The target is a TPR domain protein from Methanosarcina sp. Kolksee, a putative component of a TonB system. The site is almost entirely helical, a tyrosine-rich surface with aliphatic patches and scattered charges. All structures and binding outcomes here are a model's predictions, and none comes from an experiment.

Target sequence: MGRYEEAIIAYDKAIETGPKYIHAWNNKGIALYCLGRYEEAIITYKKALEINPKYVPAWNRKGNAFNDLGRYEEALQAYEKALEIDPKYVYAWHNKGIALENLGRHEEASACYKRAEELKNK

The binder is a nanobody, numbered sequentially along its chain, and starts as: QVQLQESGGGLVQAGGSLRLSCAASGSTFPIFRMGWYRQAPGKQRELVAHSTSDGIINYADSVKGRFTISRDNAKNTVYLQMNSLKPEDTAVYYCNAQDKNGGDNFLFYWGQGTQVTVSS

Folding the sequences together gives this model.
């Protein structure tokens, strides 16, 4: 049994004890994502977002899972929600650029990359 | 910062083989995930294959059994052996790397792309 599968078991136990512990849901989503189980990761991030709809990291990570599934419009929507909540979340700017690039929206992607670079230098 | 350098693309007859390679610089540790995406004219970029530093491998269904991804963690280099190539495999192939950036906040990096053209 690999490190990510063991982590999922541990997070499931934590969720069983405390079903509204957002970090357990979010971290389970990360482990699923690292295993390439993207749809399950999305479901798990949605649970974290039911607990706190303004939890920026889960919005960004849900976007990443959509992006890896080739569901680029849904990825874009998730990154935009992260940026609506926190316009300085550098990871979401960079990753929005990636989604836009995959959709063929190159000038918009370039603007997102530039914004991410500006935020990293501050 | 991670920088990606691709090589190995070209023109090949249907049924032929090509081997792509991509070397990452700017990290002294194995990059979490490296792999390949492709984009055919008029289509969206799609996953071909990726491999994590601890050996988790995923392939697109369209390439299973024909393509093999491998990596050299010491060199931060990923390879794509493409056998039994079809005209449908014609695309720009992009190296992709995903770095954890000191945690679980993944950043994606892209190479410049290498053209693979499979003639019938």
């Amino acid at each position: 049994m690999g490190r990510y599968e063991e982590a999922i078991i541990a997070y499931d136990k934590a969720i069983e004890t405390g079903p509204k512990y957002i970090h357990a849901w979010n971290n389970k989503g990360i482990a699923l994502y690292c295993l390439g189980r993207y749809e399950e990761a999305i479901i798990t991030y949605k649970k974290a977002l039911e607990i706190n709809p303004k939890y920026v990291p889960a919005w960004n990570r849900k976007g990443n899972a959509f992006n890896d599934l080739g569901r680029y419009e849904e990825a874009l929507q998730a990154y935009e929600k992260a940026l609506e909540i926190d316009p300085k979340y550098v990871y979401a700017w960079h990753n929005k650029g990636i989604a836009l690039e995959n959709l063929g929206r190159h000038e918009e992607a370039s603007a997102c990359y530039k914004r991410a670079e500006e935020l990293k230098n501050k | 910062q991670v920088q990606l350098q691709e090589s190995g693309g070209g023109l090949v007859q249907a049924g032929g083989s090509l081997r792509l390679s991509c070397a990452a610089s700017g990290s002294t540790f194995p990059i979490f995930r490296m792999g390949w995406y492709r984009q055919a004219p008029g289509k969206q970029r799609e996953l071909v294959a990726h491999s994590t530093s601890d050996g988790i491998i995923n392939y697109a269904d369209s390439v299973k059994g024909r393509f093999t991804i491998s990596r050299d963690n010491a060199k931060n280099t990923v390879y794509l052996q493409m056998n039994s190539l079809k005209p449908e495999d014609t695309a720009v192939y992009y190296c992709n790397a995903q770095d954890k950036n000191g945690g679980d906040n993944f950043l994606f990096y892209w190479g410049q792309g290498t053209q693979v053209t499979v003639s019938s």

CDR3 supplies much of the starting interface, laying Phe106 against target Tyr33, Leu107 against target Tyr91 and His94, and Phe108 against a patch around target Ile98. From CDR1, Phe32 rests on target Cys34 and Arg33 forms a salt bridge with target Asp68. Each variant is built on the running best, initially this design.

The first swap, D54E in CDR2, leaves predicted binding about the same. Aspartate only grazes target Arg3 and Tyr4, whereas the longer glutamate makes a salt bridge with the arginine and leans on the tyrosine. Binder Arg45 loses its hydrogen bond to target Asn102, perhaps offsetting the gain, and the swap is not kept.

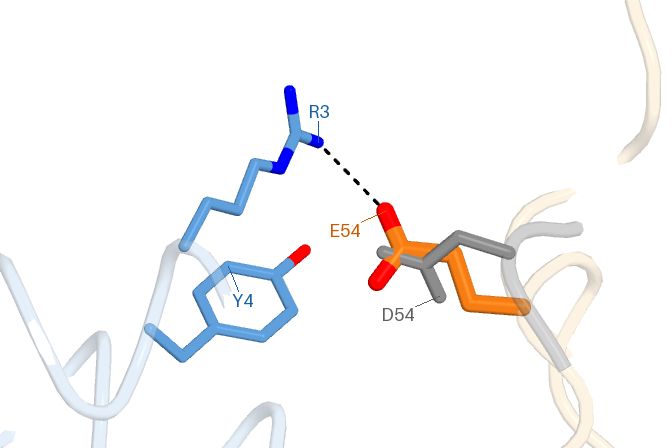
D54E beside target Arg3 and Tyr4, with the old side chain gray, the new one orange and target residues blue. The close-ups each come from a single predicted structure, whose polar contacts are dashed; a bond that most other predictions lack is treated as absent in the text.

F32Y/D54S/F106I ranks far worse. It adds a hydroxyl to the ring on target Cys34, shortens binder residue 54 and removes the ring on target Tyr33. The model cannot place this variant reliably, so disturbed packing is only an inference.

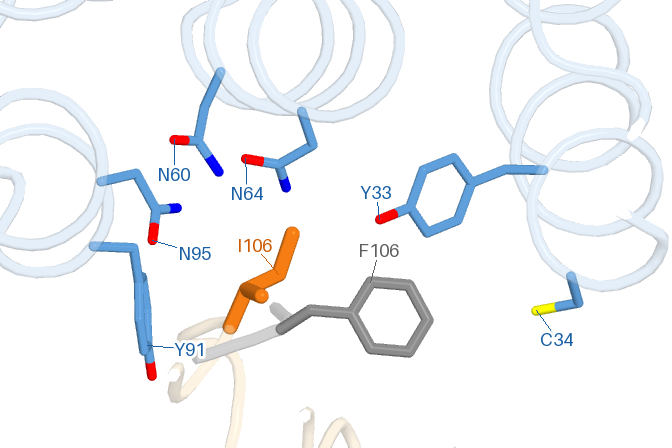
F106I overlaid on the earlier pose, near target Tyr33, Cys34 and Asn95.

F29Y/N101D/F108N is a better predicted binder and becomes the running best. Binder residue 29 has no steady contact in either form. Asp101 still lies against target Tyr91 and now hydrogen-bonds to it. Asn108 retains the backbone bond to target His94 and the contact with Ile98, but gives up the ring's packing against target Asn64, Asp68 and Asn95. Hydrogen bonds to target Asn102 and Asn95 also disappear elsewhere. The gain cannot be assigned to any one swap here.

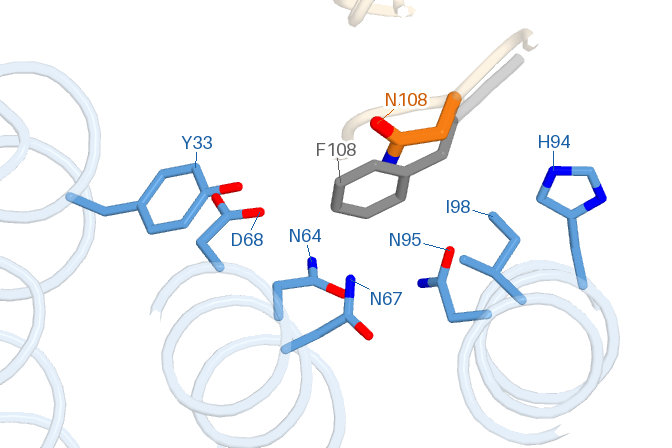
F108N among target Asn64, Asp68, His94, Asn95 and Ile98.

With H50I/Q98F/N105H, predicted binding is far weaker. In the running best, His50 touches target Tyr38, Gln98 hydrogen-bonds to target Tyr33, and Asn105 to target Arg61 and Tyr89. Replacing these polar partners may be the cost, but there is no trustworthy pose to check.

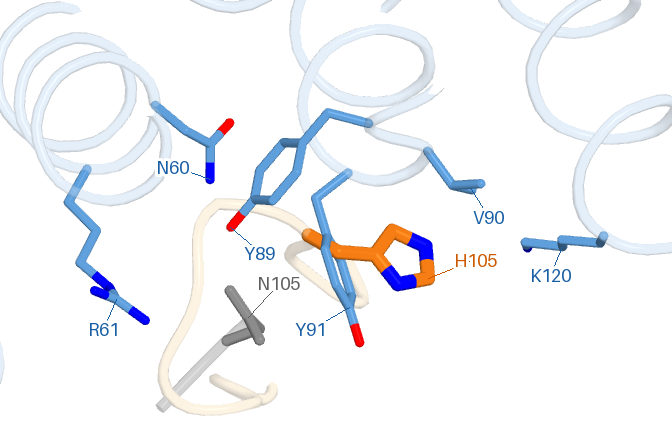
N105H on the earlier pose, near target Arg61, Tyr89 and Tyr91.

I56V/N105R/F106L is much less likely to bind, by the model, which finds no convincing placement. Valine offers less surface to target Leu35, arginine brings bulk and positive charge near target Arg61, and leucine takes away the ring against target Tyr33. Any of these could contribute.

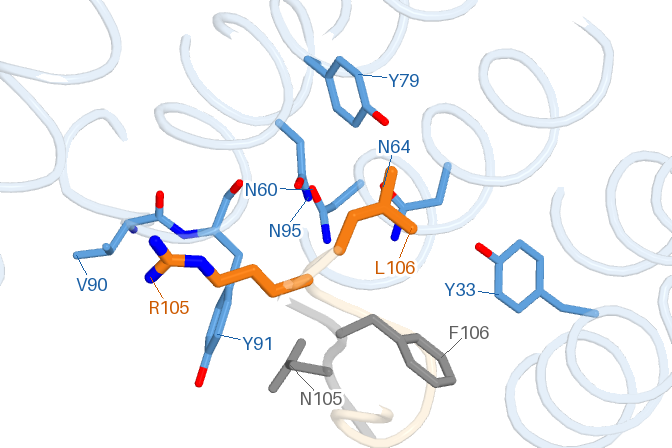
F106L and N105R on the earlier pose, with target Tyr33, Asn64 and Tyr91.

F32M alone is expected to reduce affinity sharply, and the pose becomes uncertain. Methionine is hydrophobic too, so the contact at target Cys34 seems to depend on the flat, rigid shape of phenylalanine.

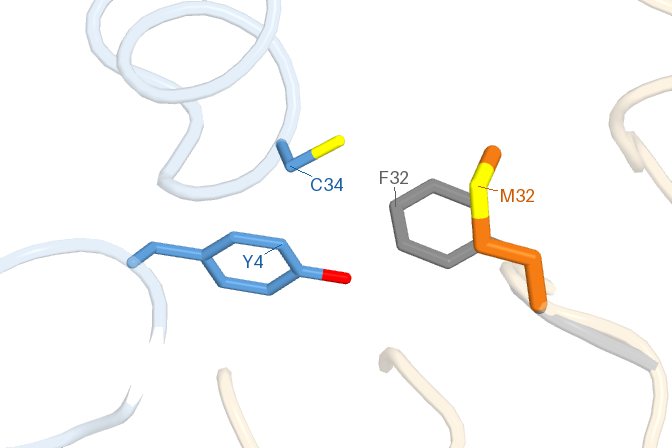
F32M on the earlier pose, beside target Tyr4 and Cys34.

The variant F32I/R33P/D54M ranks far worse, with no dependable structure. Besides losing the ring at binder position 32, it removes the arginine that bonds to target Tyr38 and Asp68. Proline might also distort the backbone.

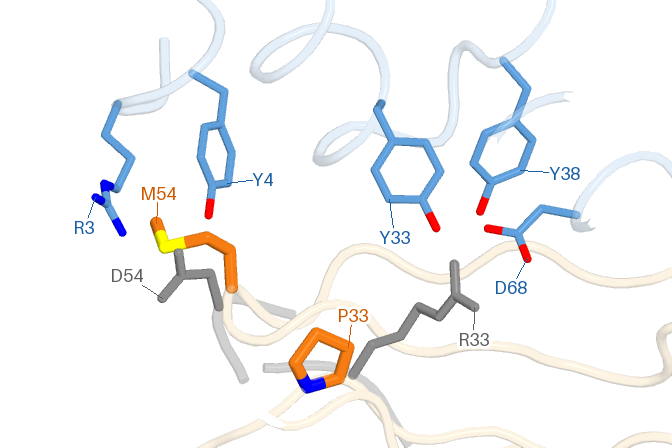
D54M and R33P on the earlier pose, with target Arg3, Tyr4, Tyr38 and Asp68.

F106N makes a much poorer predicted binder. The model no longer settles on a pose, plausibly because a small amide cannot replace an aromatic face against target Tyr33. Losing binder Phe106 may therefore also have hurt the earlier variants carrying isoleucine or leucine there.

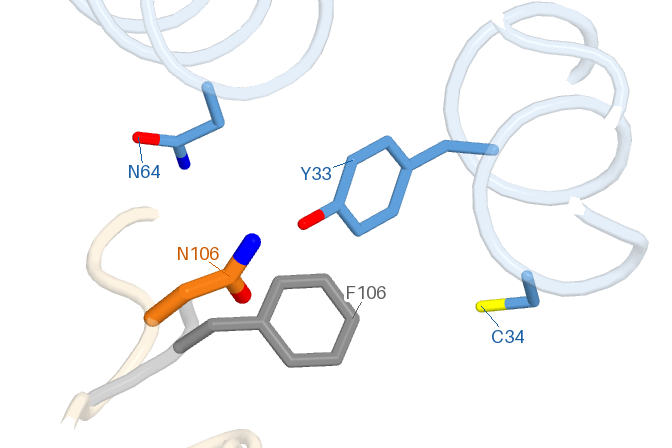
F106N on the earlier pose, near target Tyr33, Cys34 and Asn64.

T28D/D104G/N108F ranks about level with the running best and is not carried forward. The restored Phe108 regains packing against target Asn64 and Asn95. Gly104 keeps the backbone bond to target Arg61 but loses contact with target Ile30, and binder residue 28 stays out of the interface. The swaps may be individually neutral or may cancel.

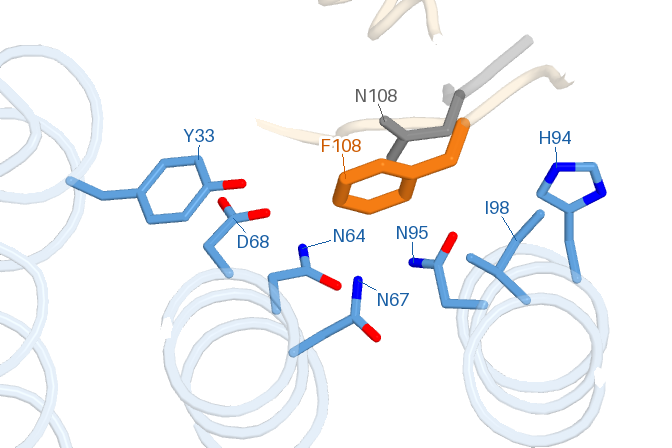
N108F with target Asn64, His94, Asn95 and Ile98.

For F32I/H50P/N105R, expected affinity drops steeply and the binding mode is unresolved. The replaced side chains had touched target Cys34, Tyr38 and the patch around Tyr91. Given the methionine result, losing binder Phe32 could be enough by itself.

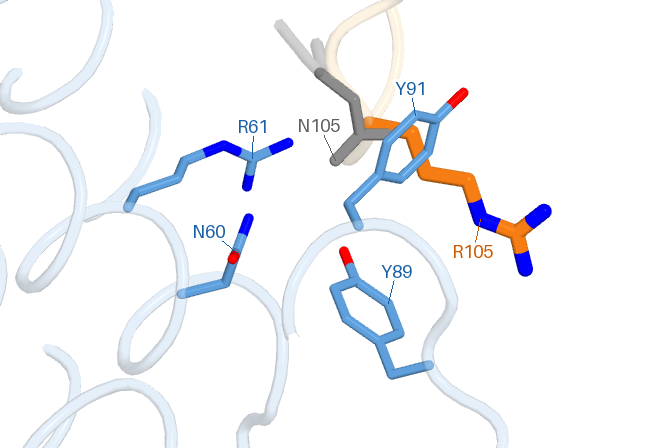
N105R near target Asn60, Arg61, Tyr89 and Tyr91.

D99T gives far stronger predicted binding and becomes the running best. Neither aspartate nor threonine at this CDR3 position touches the target steadily, yet contacts shift elsewhere. Binder Asp54 gains a hydrogen bond to target Tyr4, and the Gly103 backbone gains one to target Arg61. Binder Asn105 trades its bonds to target Arg61 and Tyr89 for one to Tyr91, while binder Asp101 stops packing against that ring. The effect looks indirect: removing a charge or adding a beta-branched residue may favor a better-fitting loop shape.

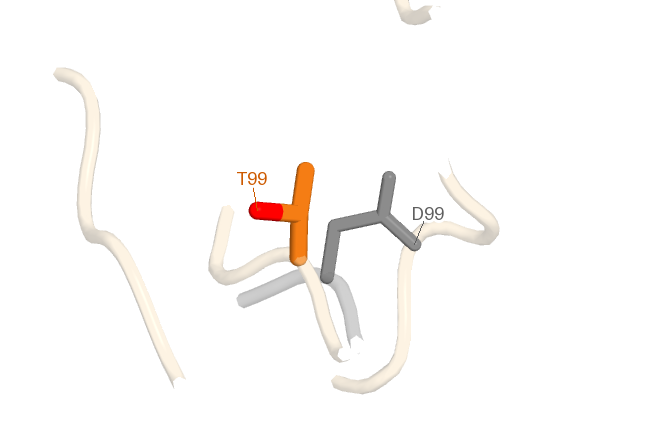
D99T, with no target residue near enough to draw.

Predicted binding is essentially unchanged by G102S, so glycine stays. Neither residue holds a target contact, and a regained backbone bond from binder Phe106 to target Asn95 brings no evident benefit.

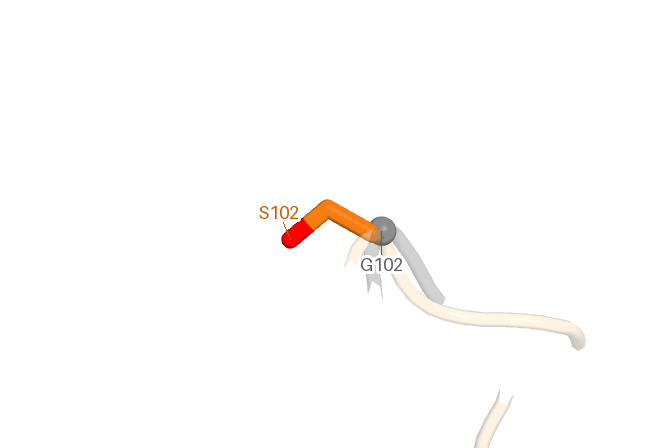
G102S, with no target residue within drawing range.

T28K ranks about the same and is also left behind. This CDR1 position does not engage the target as threonine or lysine, which probably explains its tolerance.

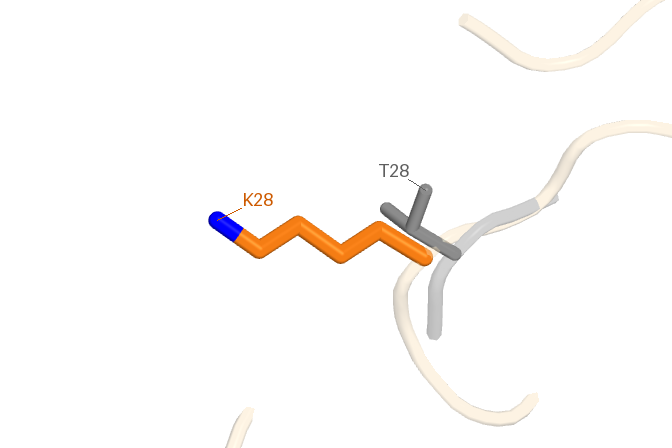
T28K, with no target residue close enough to show.

Q98Y/N105S/N108D is a far poorer predicted binder, without a credible pose. It alters the hydrogen-bond partners of target Tyr33 and Tyr91, and puts a carboxylate near target Asp68, where repulsion is possible. These effects cannot be separated.

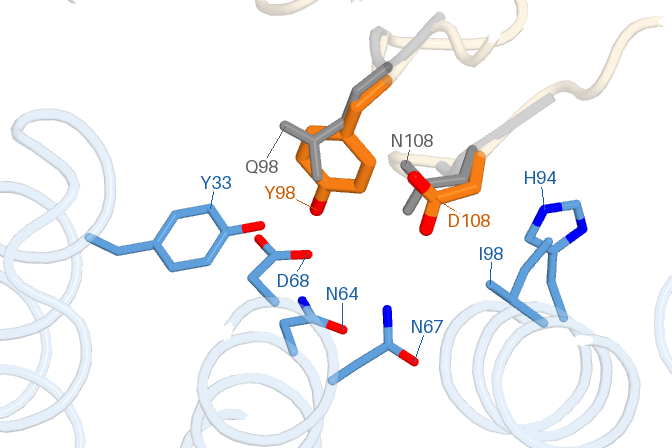
Q98Y and N108D on the earlier pose, with target Tyr33, Asp68, His94 and Ile98.

L107D is expected to reduce affinity greatly. Leucine lies against the rings of target Tyr91 and His94, while aspartate hardly reaches them, and binder Asp54 loses its bond to target Tyr4. A short, charged side chain appears ill suited to covering these rings.

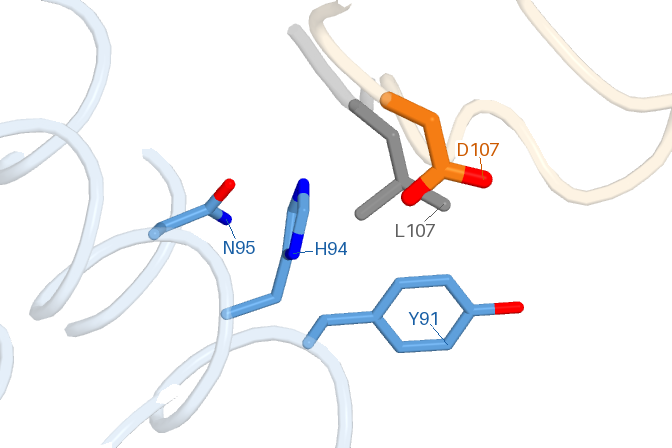
L107D beside target Tyr91, His94 and Asn95.

N108F on its own ranks worse, so asparagine stays. The ring adds packing against target Asn64, Asp68 and Asn95, and the backbone gains a bond to Asn95, so the contacts do not explain the loss. One possibility is that covering this polar patch with a nonpolar ring costs more than it returns, a penalty that the different context of T28D/D104G/N108F may have masked.

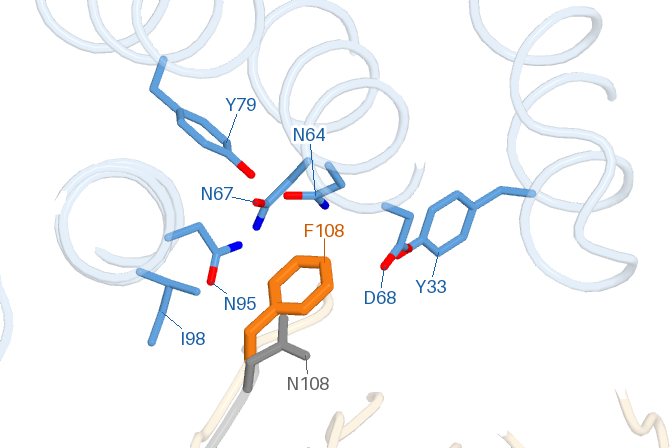
N108F among target Asn64, Asp68, Asn95 and Ile98.

The overall best design carries F29Y/D99T/N101D/F108N. It ranks far better than the start, and its interface is predicted with confidence.

Its sequence: QVQLQESGGGLVQAGGSLRLSCAASGSTYPIFRMGWYRQAPGKQRELVAHSTSDGIINYADSVKGRFTISRDNAKNTVYLQMNSLKPEDTAVYYCNAQTKDGGDNFLNYWGQGTQVTVSS

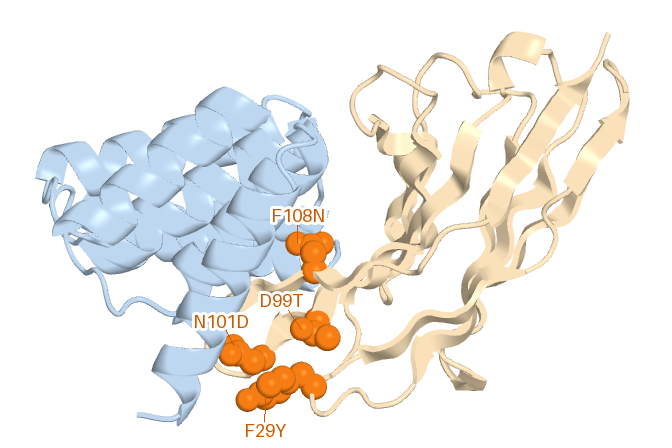
The final complex, with the target pale blue, the binder pale orange and the side chains that differ from the start as orange spheres.

Against this target, the predictions favor a binder with three hydrophobic anchors: Phe32 on target Cys34, Phe106 on target Tyr33 and Cys34, and Leu107 on target Tyr91 and His94. A single swap at each sharply weakens predicted binding. Around them sit polar partners: binder Arg33 for target Asp68 and Tyr38, His50 for target Tyr38, Gln98 for target Tyr33, and Asp101 and Asn105 for target Tyr91. These change only in combination, so their individual worth is less certain.

Within CDR3, the model prefers threonine to aspartate at position 99, despite the lack of direct contact, and asparagine to phenylalanine at 108. Binder positions 28 and 102 tolerate the swaps tried. The predictions argue against replacing either anchoring phenylalanine, putting an acidic side chain at 107, or assuming that more contacts make a better design.